Interviewer: This site on the GTP-binding protein Era, from a Paracoccaceae bacterium, mixes hydrophobic side chains with charged ones and exposed backbone. How does a nanobody cover the first without stranding the polar groups?

The target sequence, possibly a single domain, is MQDKSDVRITAEIWIAAYRASLERQGIPIYINKAGDKSAGAILVKVSTTGGHASLYHRVPNMNGQRFWTIFDTNAQEVINETINKQCSFDPDLWVLEIEDPKGRHLLDEFNF

The starting nanobody is EVQLVESGGGLVQAGGSLRLSCVASGITLSTLILAWYRQPPGNERDWVATIFDALTDYADSVKGRFTVSRDNAKNTLYLQMNSLEPEDTATYYCWDYFNNIWGQGTLVTVSS

In silico complex, binder last:
């Protein structure tokens, strides 16, 4: 049985499932900017204590599988400016924000 | 052990209807992104429909004719197929996004 090459998940369905998973763990998550429901790319900002955040985006590996990796880790203000620049280039972009002191994000479970 | 088992396939005349079932064991369907795929004889596997919670999406070729749904109490995913055409002939598979698990498939043959 062939694996995954034709997987079709809209951004809206993916985000709904991701939010539900975080909420079950008691991890607050917000949609800071809604994007295109069908195909919008997704940025995930993970805010920790101390005024810092990590920004995640999804990239293809050498095998063509997409997975989440850190775009940048910096002070909140720097991450926010990076997000604003990305949104100016791509108005269809979704921006999600997680608030967790331990930096939990569960993105490892959502690569596939 | 997580398993998905499809049933409900068979021979049907064009214009007819079938309802496919996919029963899950070892996992609770209500928390999953689930999809139906089909593989016509001698061809590649094609996406049919995706569901999470109340959100659904369909391939253009089946919109208006097929409806995906689920019954959480029975831990079962359904595909209602109406107005069947010979081109719908395929083995139909259910798929679990998070665990990347496929069922064994159920054959649907639509005669003209």
């Amino acid at each position: 049985m062939q694996d995954k090459s034709d997987v079709r998940i809209t951004a809206e369905i993916w985000i709904a499932a991701y939010r539900a998973s975080l909420e079950r763990q008691g991890i607050p998550i917000y949609i800071n900017k809604a994007g295109d429901k069908s195909a919008g790319a997704i940025l995930v900002k993970v805010s920790t204590t101390g005024g810092h955040a990590s920004l995640y985006h999804r990239v293809p590996n050498m095998n063509g599988q997409r997975f989440w990796t850190i775009f940048d880790t910096n002070a909140q203000e720097v991450i926010n400016e990076t997000i604003n620049k990305q949104c100016s280039f791509d108005p269809d972009l979704w921006v999600l924000e997680i608030e967790d002191p331990k930096g939990r994000h569960l993105l490892d479970e959502f690569n596939f | 052990e997580v398993q998905l088992v499809e049933s409900g396939g068979g021979l049907v005349q064009a214009g007819g209807s079938l309802r496919l079932s996919c029963v899950a064991s070892g996992i609770t369907l209500s928390t999953l992104i689930l999809a139906w795929y089909r593989q016509p004889p001698g061809n590649e596997r094609d996406w049919v429909a995706t569901i999470f919670d109340a959100l659904t999406d369909y391939a253009d070729s089946v919109k208006g004719r097929f409806t995906v749904s689920r019954d959480n109490a029975k831990n079962t995913l359904y595909l209602q197929m109406n107005s069947l055409e010979p081109e719908d002939t395929a083995t139909y598979y259910c798929w679990d996004y998070f665990n990347n698990i496929w069922g064994q498939g159920t054959l649907v043959t639509v005669s003209s």

Designer: It has to fit a helix carrying the target's Ile13, Ala16 and Ala17, a loop from Val7 to Thr10, and a tail containing Phe110 and Phe112. All structures and binding effects here come from calculation, not measurement. Numbering runs sequentially along each chain, without an antibody scheme.

Interviewer: The nanobody's Phe98, in CDR3, rests against the target's Phe110. What does Phe98Tyr do?

Designer: It is predicted to be tolerated, with no clear gain, so Phe98 stays. Tyrosine keeps the same contact, and its hydroxyl apparently adds little.

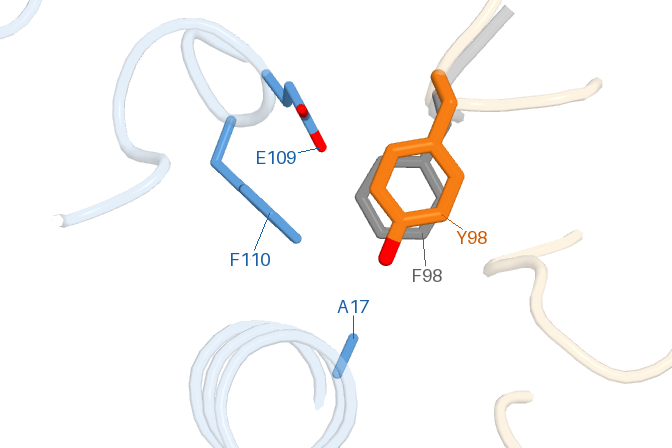
Phe98Tyr beside the target's Ala17, Glu109 and Phe110, with the old side chain gray, the new one orange and target residues blue. Here and below, any dashes link polar atoms that lie close in one sampled model; the description keeps to bonds found in a majority of the models.

Interviewer: Ile33, in CDR1, touches the target's Ile9, Ile13 and Ala17. What about Ile33Met?

Designer: The modelled interface deteriorates, and no reliable binding arrangement emerges. Methionine is also hydrophobic, so the compact, branched shape of isoleucine probably matters.

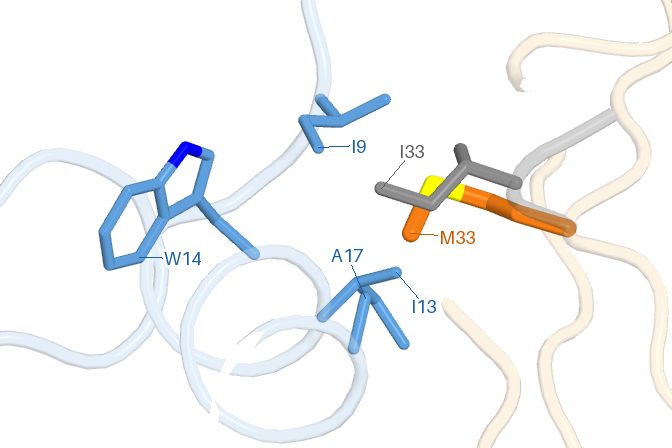
Ile33Met with the target's Ile9, Ile13, Trp14 and Ala17.

Interviewer: In CDR2, Phe52 covers the target's Ala16 and Ala17. How does Phe52Leu fare?

Designer: It is predicted to be severely damaging, leaving the nanobody's placement uncertain. Alanines make a shallow patch on a helix, which a flat ring may cover better than leucine can.

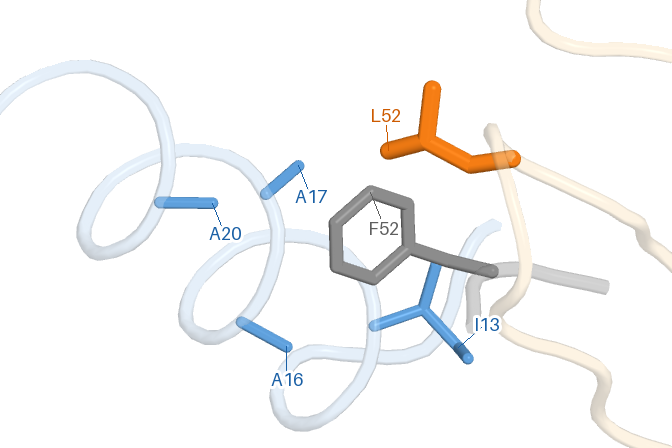
Phe52Leu with the target's Ile13, Ala16, Ala17 and Ala20.

Interviewer: Back at Ile33, among those target isoleucines, what happens with Ile33His?

Designer: The modelled interface deteriorates sharply, and the complex has no dependable geometry. A polar ring likely suits this greasy spot in neither shape nor chemistry.

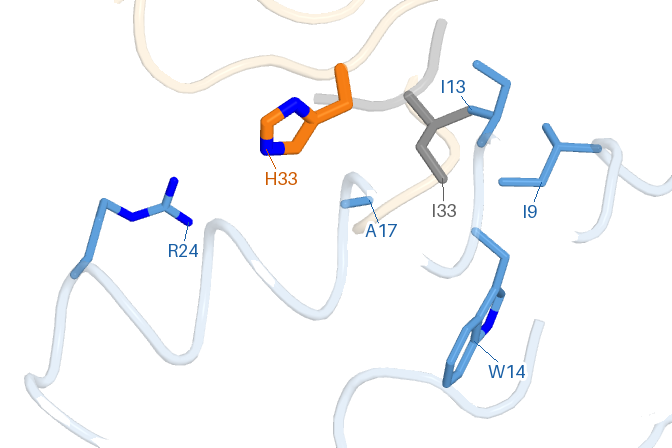
Ile33His with the target's Ile9, Ile13, Trp14, Ala17 and Arg24.

Interviewer: And Phe52Ala, at the residue lying over the target's two alanines?

Designer: Heavy damage is predicted, with no convincing fit. A methyl group presumably cannot reach the surface that the ring covers.

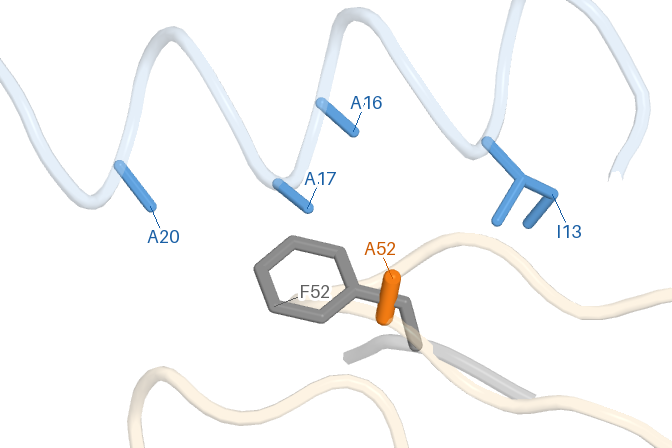
Phe52Ala with the target's Ile13, Ala16, Ala17 and Ala20.

Interviewer: Asn100, in CDR3, only grazes the target's Lys4. What comes of Asn100Arg?

Designer: It is predicted to be advantageous, and this variant becomes the current lead. Arg100 hydrogen-bonds to the backbone of the target's Asn111, probably thanks to its longer reach. The nanobody also shifts. Its Ile33 picks up the target's Phe112, while its Tyr97 meets the target's Arg8 and moves a backbone hydrogen bond there from Phe112. The benefit may be spread across these changes.

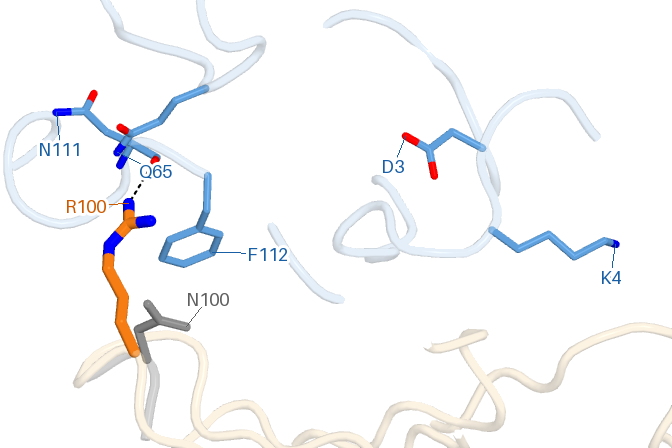
Asn100Arg with the target's Asp3, Lys4, Gln65, Asn111 and Phe112.

Interviewer: Leu55, in CDR2, contacts the target's Glu12 and Ile13. Tyr97, in CDR3, lies against the target's Val7, Arg8, Ile9 and Phe112, and has that hydrogen bond. What about Leu55Phe/Tyr97Ile?

Designer: Against the current lead, the modelled interface deteriorates. Phe55 adds the target's Ala16, but Ile97 keeps only Val7 and Phe112. The hydrogen bonds from nanobody positions 97 and 100 both disappear. Losing tyrosine's reach and hydroxyl is a plausible cause, though the two substitutions cannot be separated.

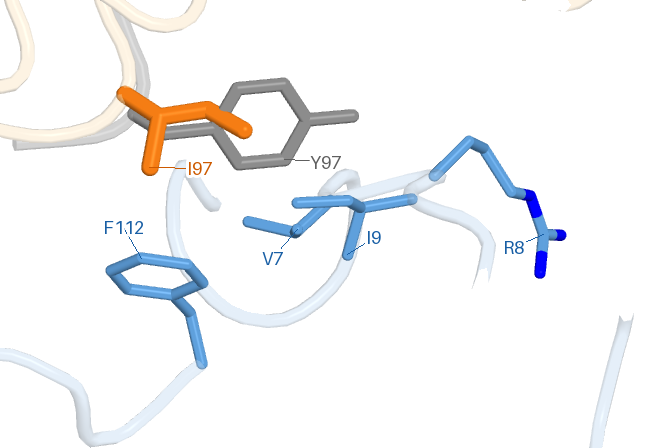
Tyr97Ile with the target's Val7, Arg8, Ile9 and Phe112.

Interviewer: Ile33 now touches the target's Ile9, Ala17 and Phe112, sharing two partners with Tyr97. How does Ile33Lys/Tyr97Val do?

Designer: The pair is predicted to be very damaging, and no trustworthy complex forms. Burying a charge could be costly, as could shrinking the tyrosine, so neither alone takes the blame.

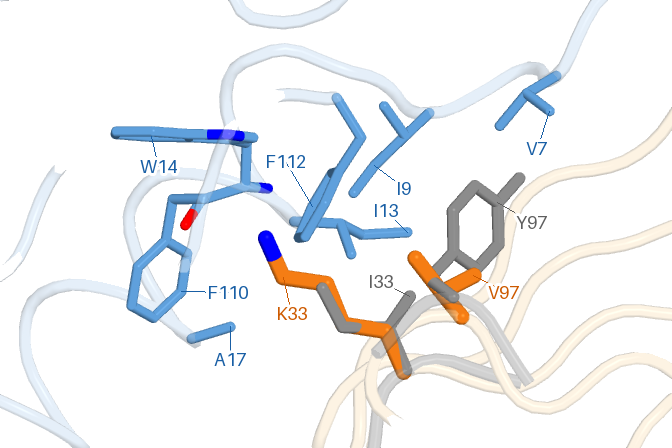
Ile33Lys/Tyr97Val laid onto the earlier design's pose, with target residues including Val7, Ile9, Ala17 and Phe112.

Interviewer: Trp95, in CDR3, sits against the target's Val7. What is the effect of Trp95Val?

Designer: The substitution is predicted to be damaging. Val95 makes no consistent target contact. The nanobody's Phe98 gains the target's Glu109, but its Tyr37 and Tyr97 lose their hydrogen bonds to the target's Arg8 backbone, and Tyr97 stops packing there. Tryptophan's bulk may brace these neighbors.

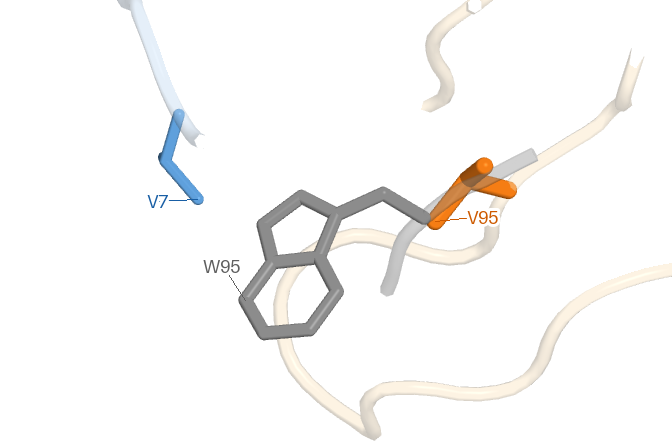
Trp95Val with the target's Val7.

Interviewer: In the current lead, Phe52 spans the target's Ala16, Ala17 and Ala20. What about Phe52Ile?

Designer: The modelled interface deteriorates badly, with no settled orientation. As with leucine, hydrophobicity seems insufficient without the broad ring.

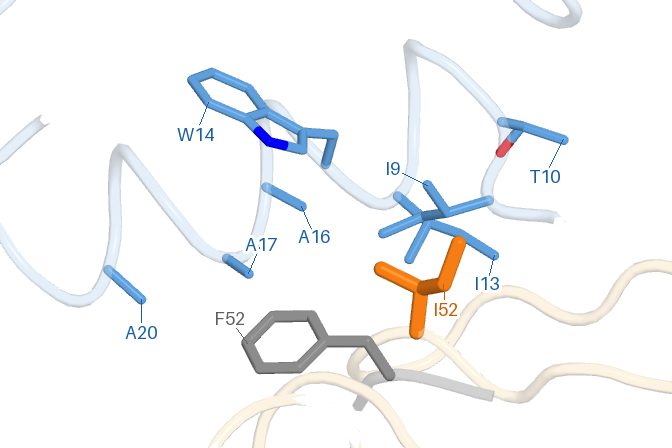
Phe52Ile laid onto the earlier design's pose, with target residues including Ile13, Ala16, Ala17 and Ala20.

Interviewer: Ile33Arg/Tyr97Leu changes both residues that share the target's Ile9 and Phe112. What follows?

Designer: Severe damage is predicted, and the nanobody cannot be placed reliably. Arginine brings a large charged group to a hydrophobic patch, while leucine lacks tyrosine's ring and hydroxyl. Either or both could be responsible.

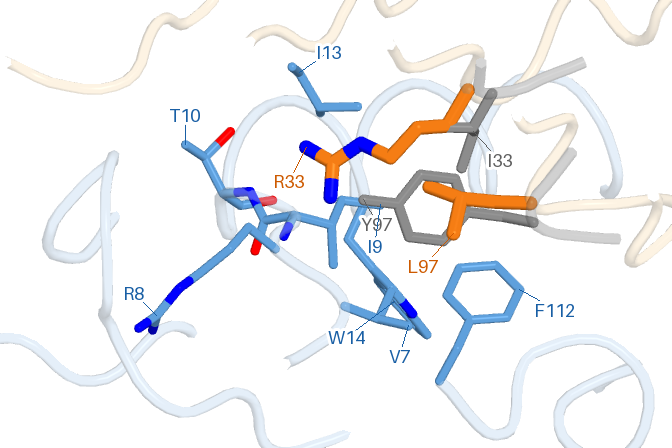
Ile33Arg/Tyr97Leu laid onto the earlier design's pose, with target residues including Val7, Arg8, Ile9 and Phe112.

Interviewer: In CDR2, Thr56 brushes the target's Ile13 and Asp57 meets its Thr10. How does Thr56Asn/Asp57Thr compare?

Designer: The modelled interface improves, so both substitutions join Arg100 in the current lead. Each keeps much the same contact. Elsewhere, the nanobody's framework Trp47 gains the target's Asp6 and Val7, and its Asp60 comes near the like-charged Asp6. The nanobody's Tyr37 loses its hydrogen bonds to the target's loop, and its Thr50 loses contact with Ile13. Removing a charge beside the target's Thr10 may help, but these mixed changes give no clear explanation and single out neither substitution.

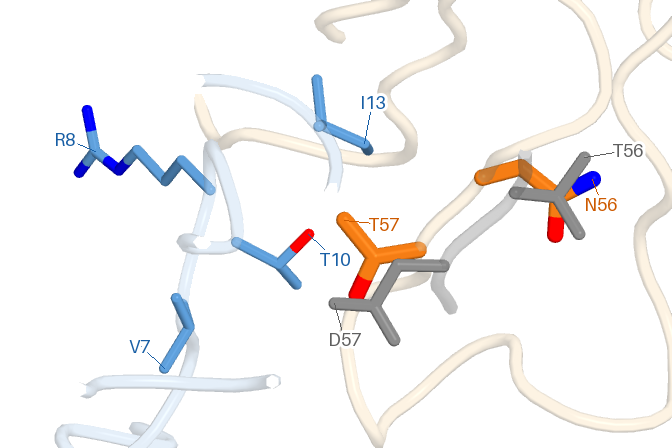
Thr56Asn/Asp57Thr with the target's Val7, Arg8, Thr10 and Ile13.

Interviewer: Thr57 now lies against the target's Thr10. What does Thr57Ile do?

Designer: It is predicted to be strongly damaging, with no credible docking. Aspartate and threonine both fit here, which suggests the position wants something small and polar.

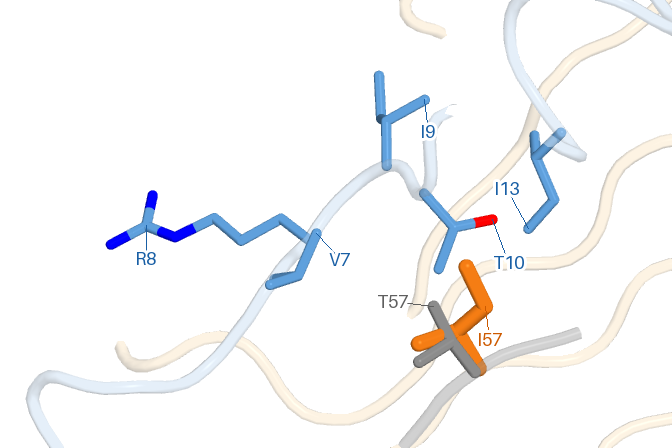
Thr57Ile laid onto the earlier design's pose, with target residues including Arg8, Ile9 and Thr10.

Interviewer: Thr50, also in CDR2, hydrogen-bonds to the backbone of the target's Arg8. And Thr50Phe?

Designer: The modelled interface deteriorates greatly, and the arrangement becomes uncertain. Phenylalanine has no hydroxyl for that bond and probably crowds the target's loop.

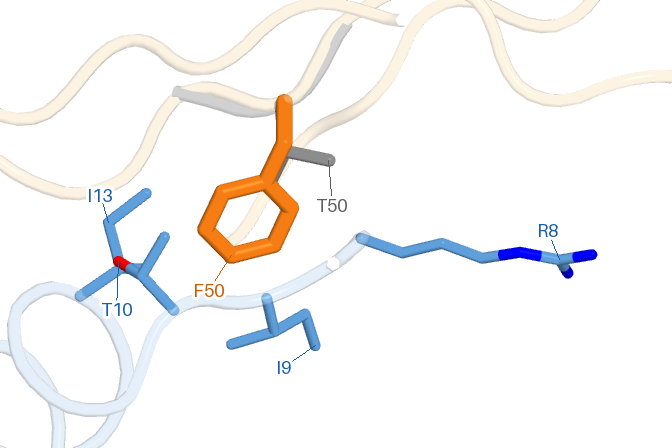
Thr50Phe laid onto the earlier design's pose, with the target's Arg8, Ile9, Thr10 and Ile13.

Interviewer: Phe52 in the current lead rests on the target's Ala16 and Ala17. What about Phe52Tyr?

Designer: This is predicted to be advantageous and is carried forward. Tyr52 covers the same alanines, consistent with a need for an aromatic ring. No new hydrogen bond appears, so the contacts leave its edge over phenylalanine unexplained.

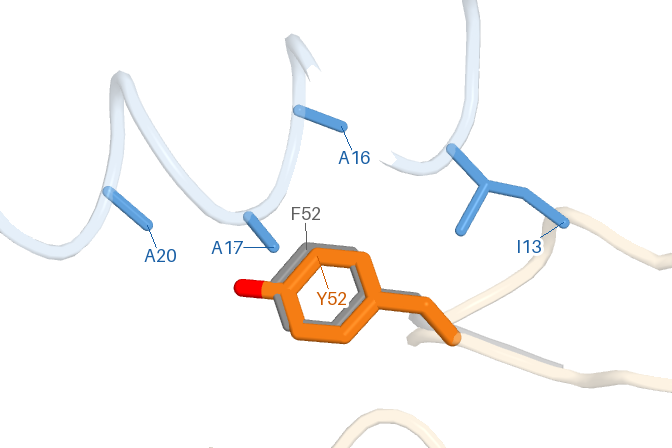
Phe52Tyr with the target's Ile13, Ala16, Ala17 and Ala20.

Interviewer: Thr31, in CDR1, makes only a glancing contact with the target's Arg24. How does Thr31Asn fare?

Designer: It is predicted to be tolerated, with essentially no change, and the current lead keeps Thr31. Asn31 packs against the target's Arg24 and hydrogen-bonds to it, but such a bond at the rim may merely replace one to water.

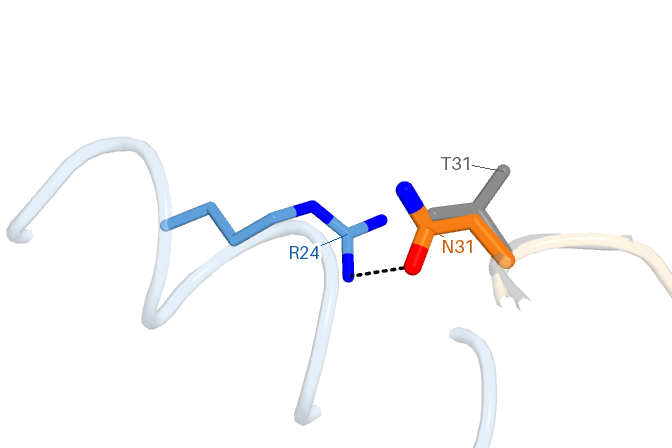
Thr31Asn with the target's Arg24.

Interviewer: Which design comes out best overall?

Designer: The one carrying Phe52Tyr/Thr56Asn/Asp57Thr/Asn100Arg. Its predicted binding is far better than the start's, and its interface is modelled with confidence.

Its sequence is EVQLVESGGGLVQAGGSLRLSCVASGITLSTLILAWYRQPPGNERDWVATIYDALNTYADSVKGRFTVSRDNAKNTLYLQMNSLEPEDTATYYCWDYFNRIWGQGTLVTVSS

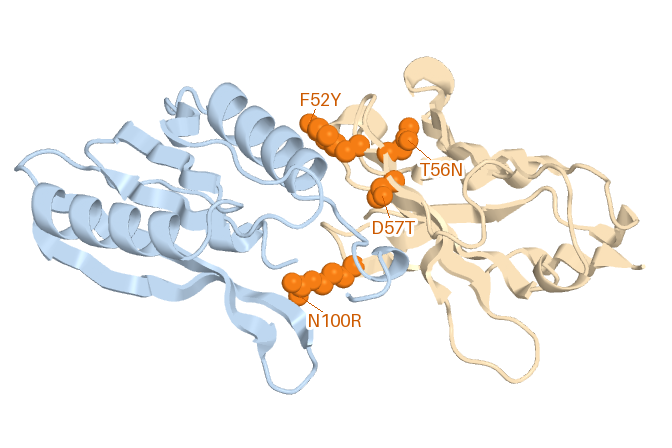
The whole final complex, with the target pale blue, the nanobody pale orange and side chains that differ from the start as orange spheres.

Interviewer: What does this target want from a binder?

Designer: The predictions favor a compact, branched hydrophobe at nanobody position 33, against the target's Ile9, Ile13, Ala17 and Phe112, and an aromatic ring at 52, preferably tyrosine, over the target's alanines. Along the target's loop, they favor small polar residues: Thr50 bonding to the Arg8 backbone and Thr57 beside Thr10, the latter introduced together with Asn56.

The nanobody's Tyr97 and Phe98 cover the target's aromatic tail, with tyrosine also acceptable at 98, while its Trp47 and Leu55 pack against the loop and helix. Trp95 and Arg100 are favored too, although neither is among the final design's main contacts.

The predictions argue against flexible or polar replacements at nanobody position 33, aliphatic residues at 52, larger hydrophobes at 50 or 57, and shrinking Trp95. Replacing Tyr97 also looks risky, though that evidence comes only from paired substitutions.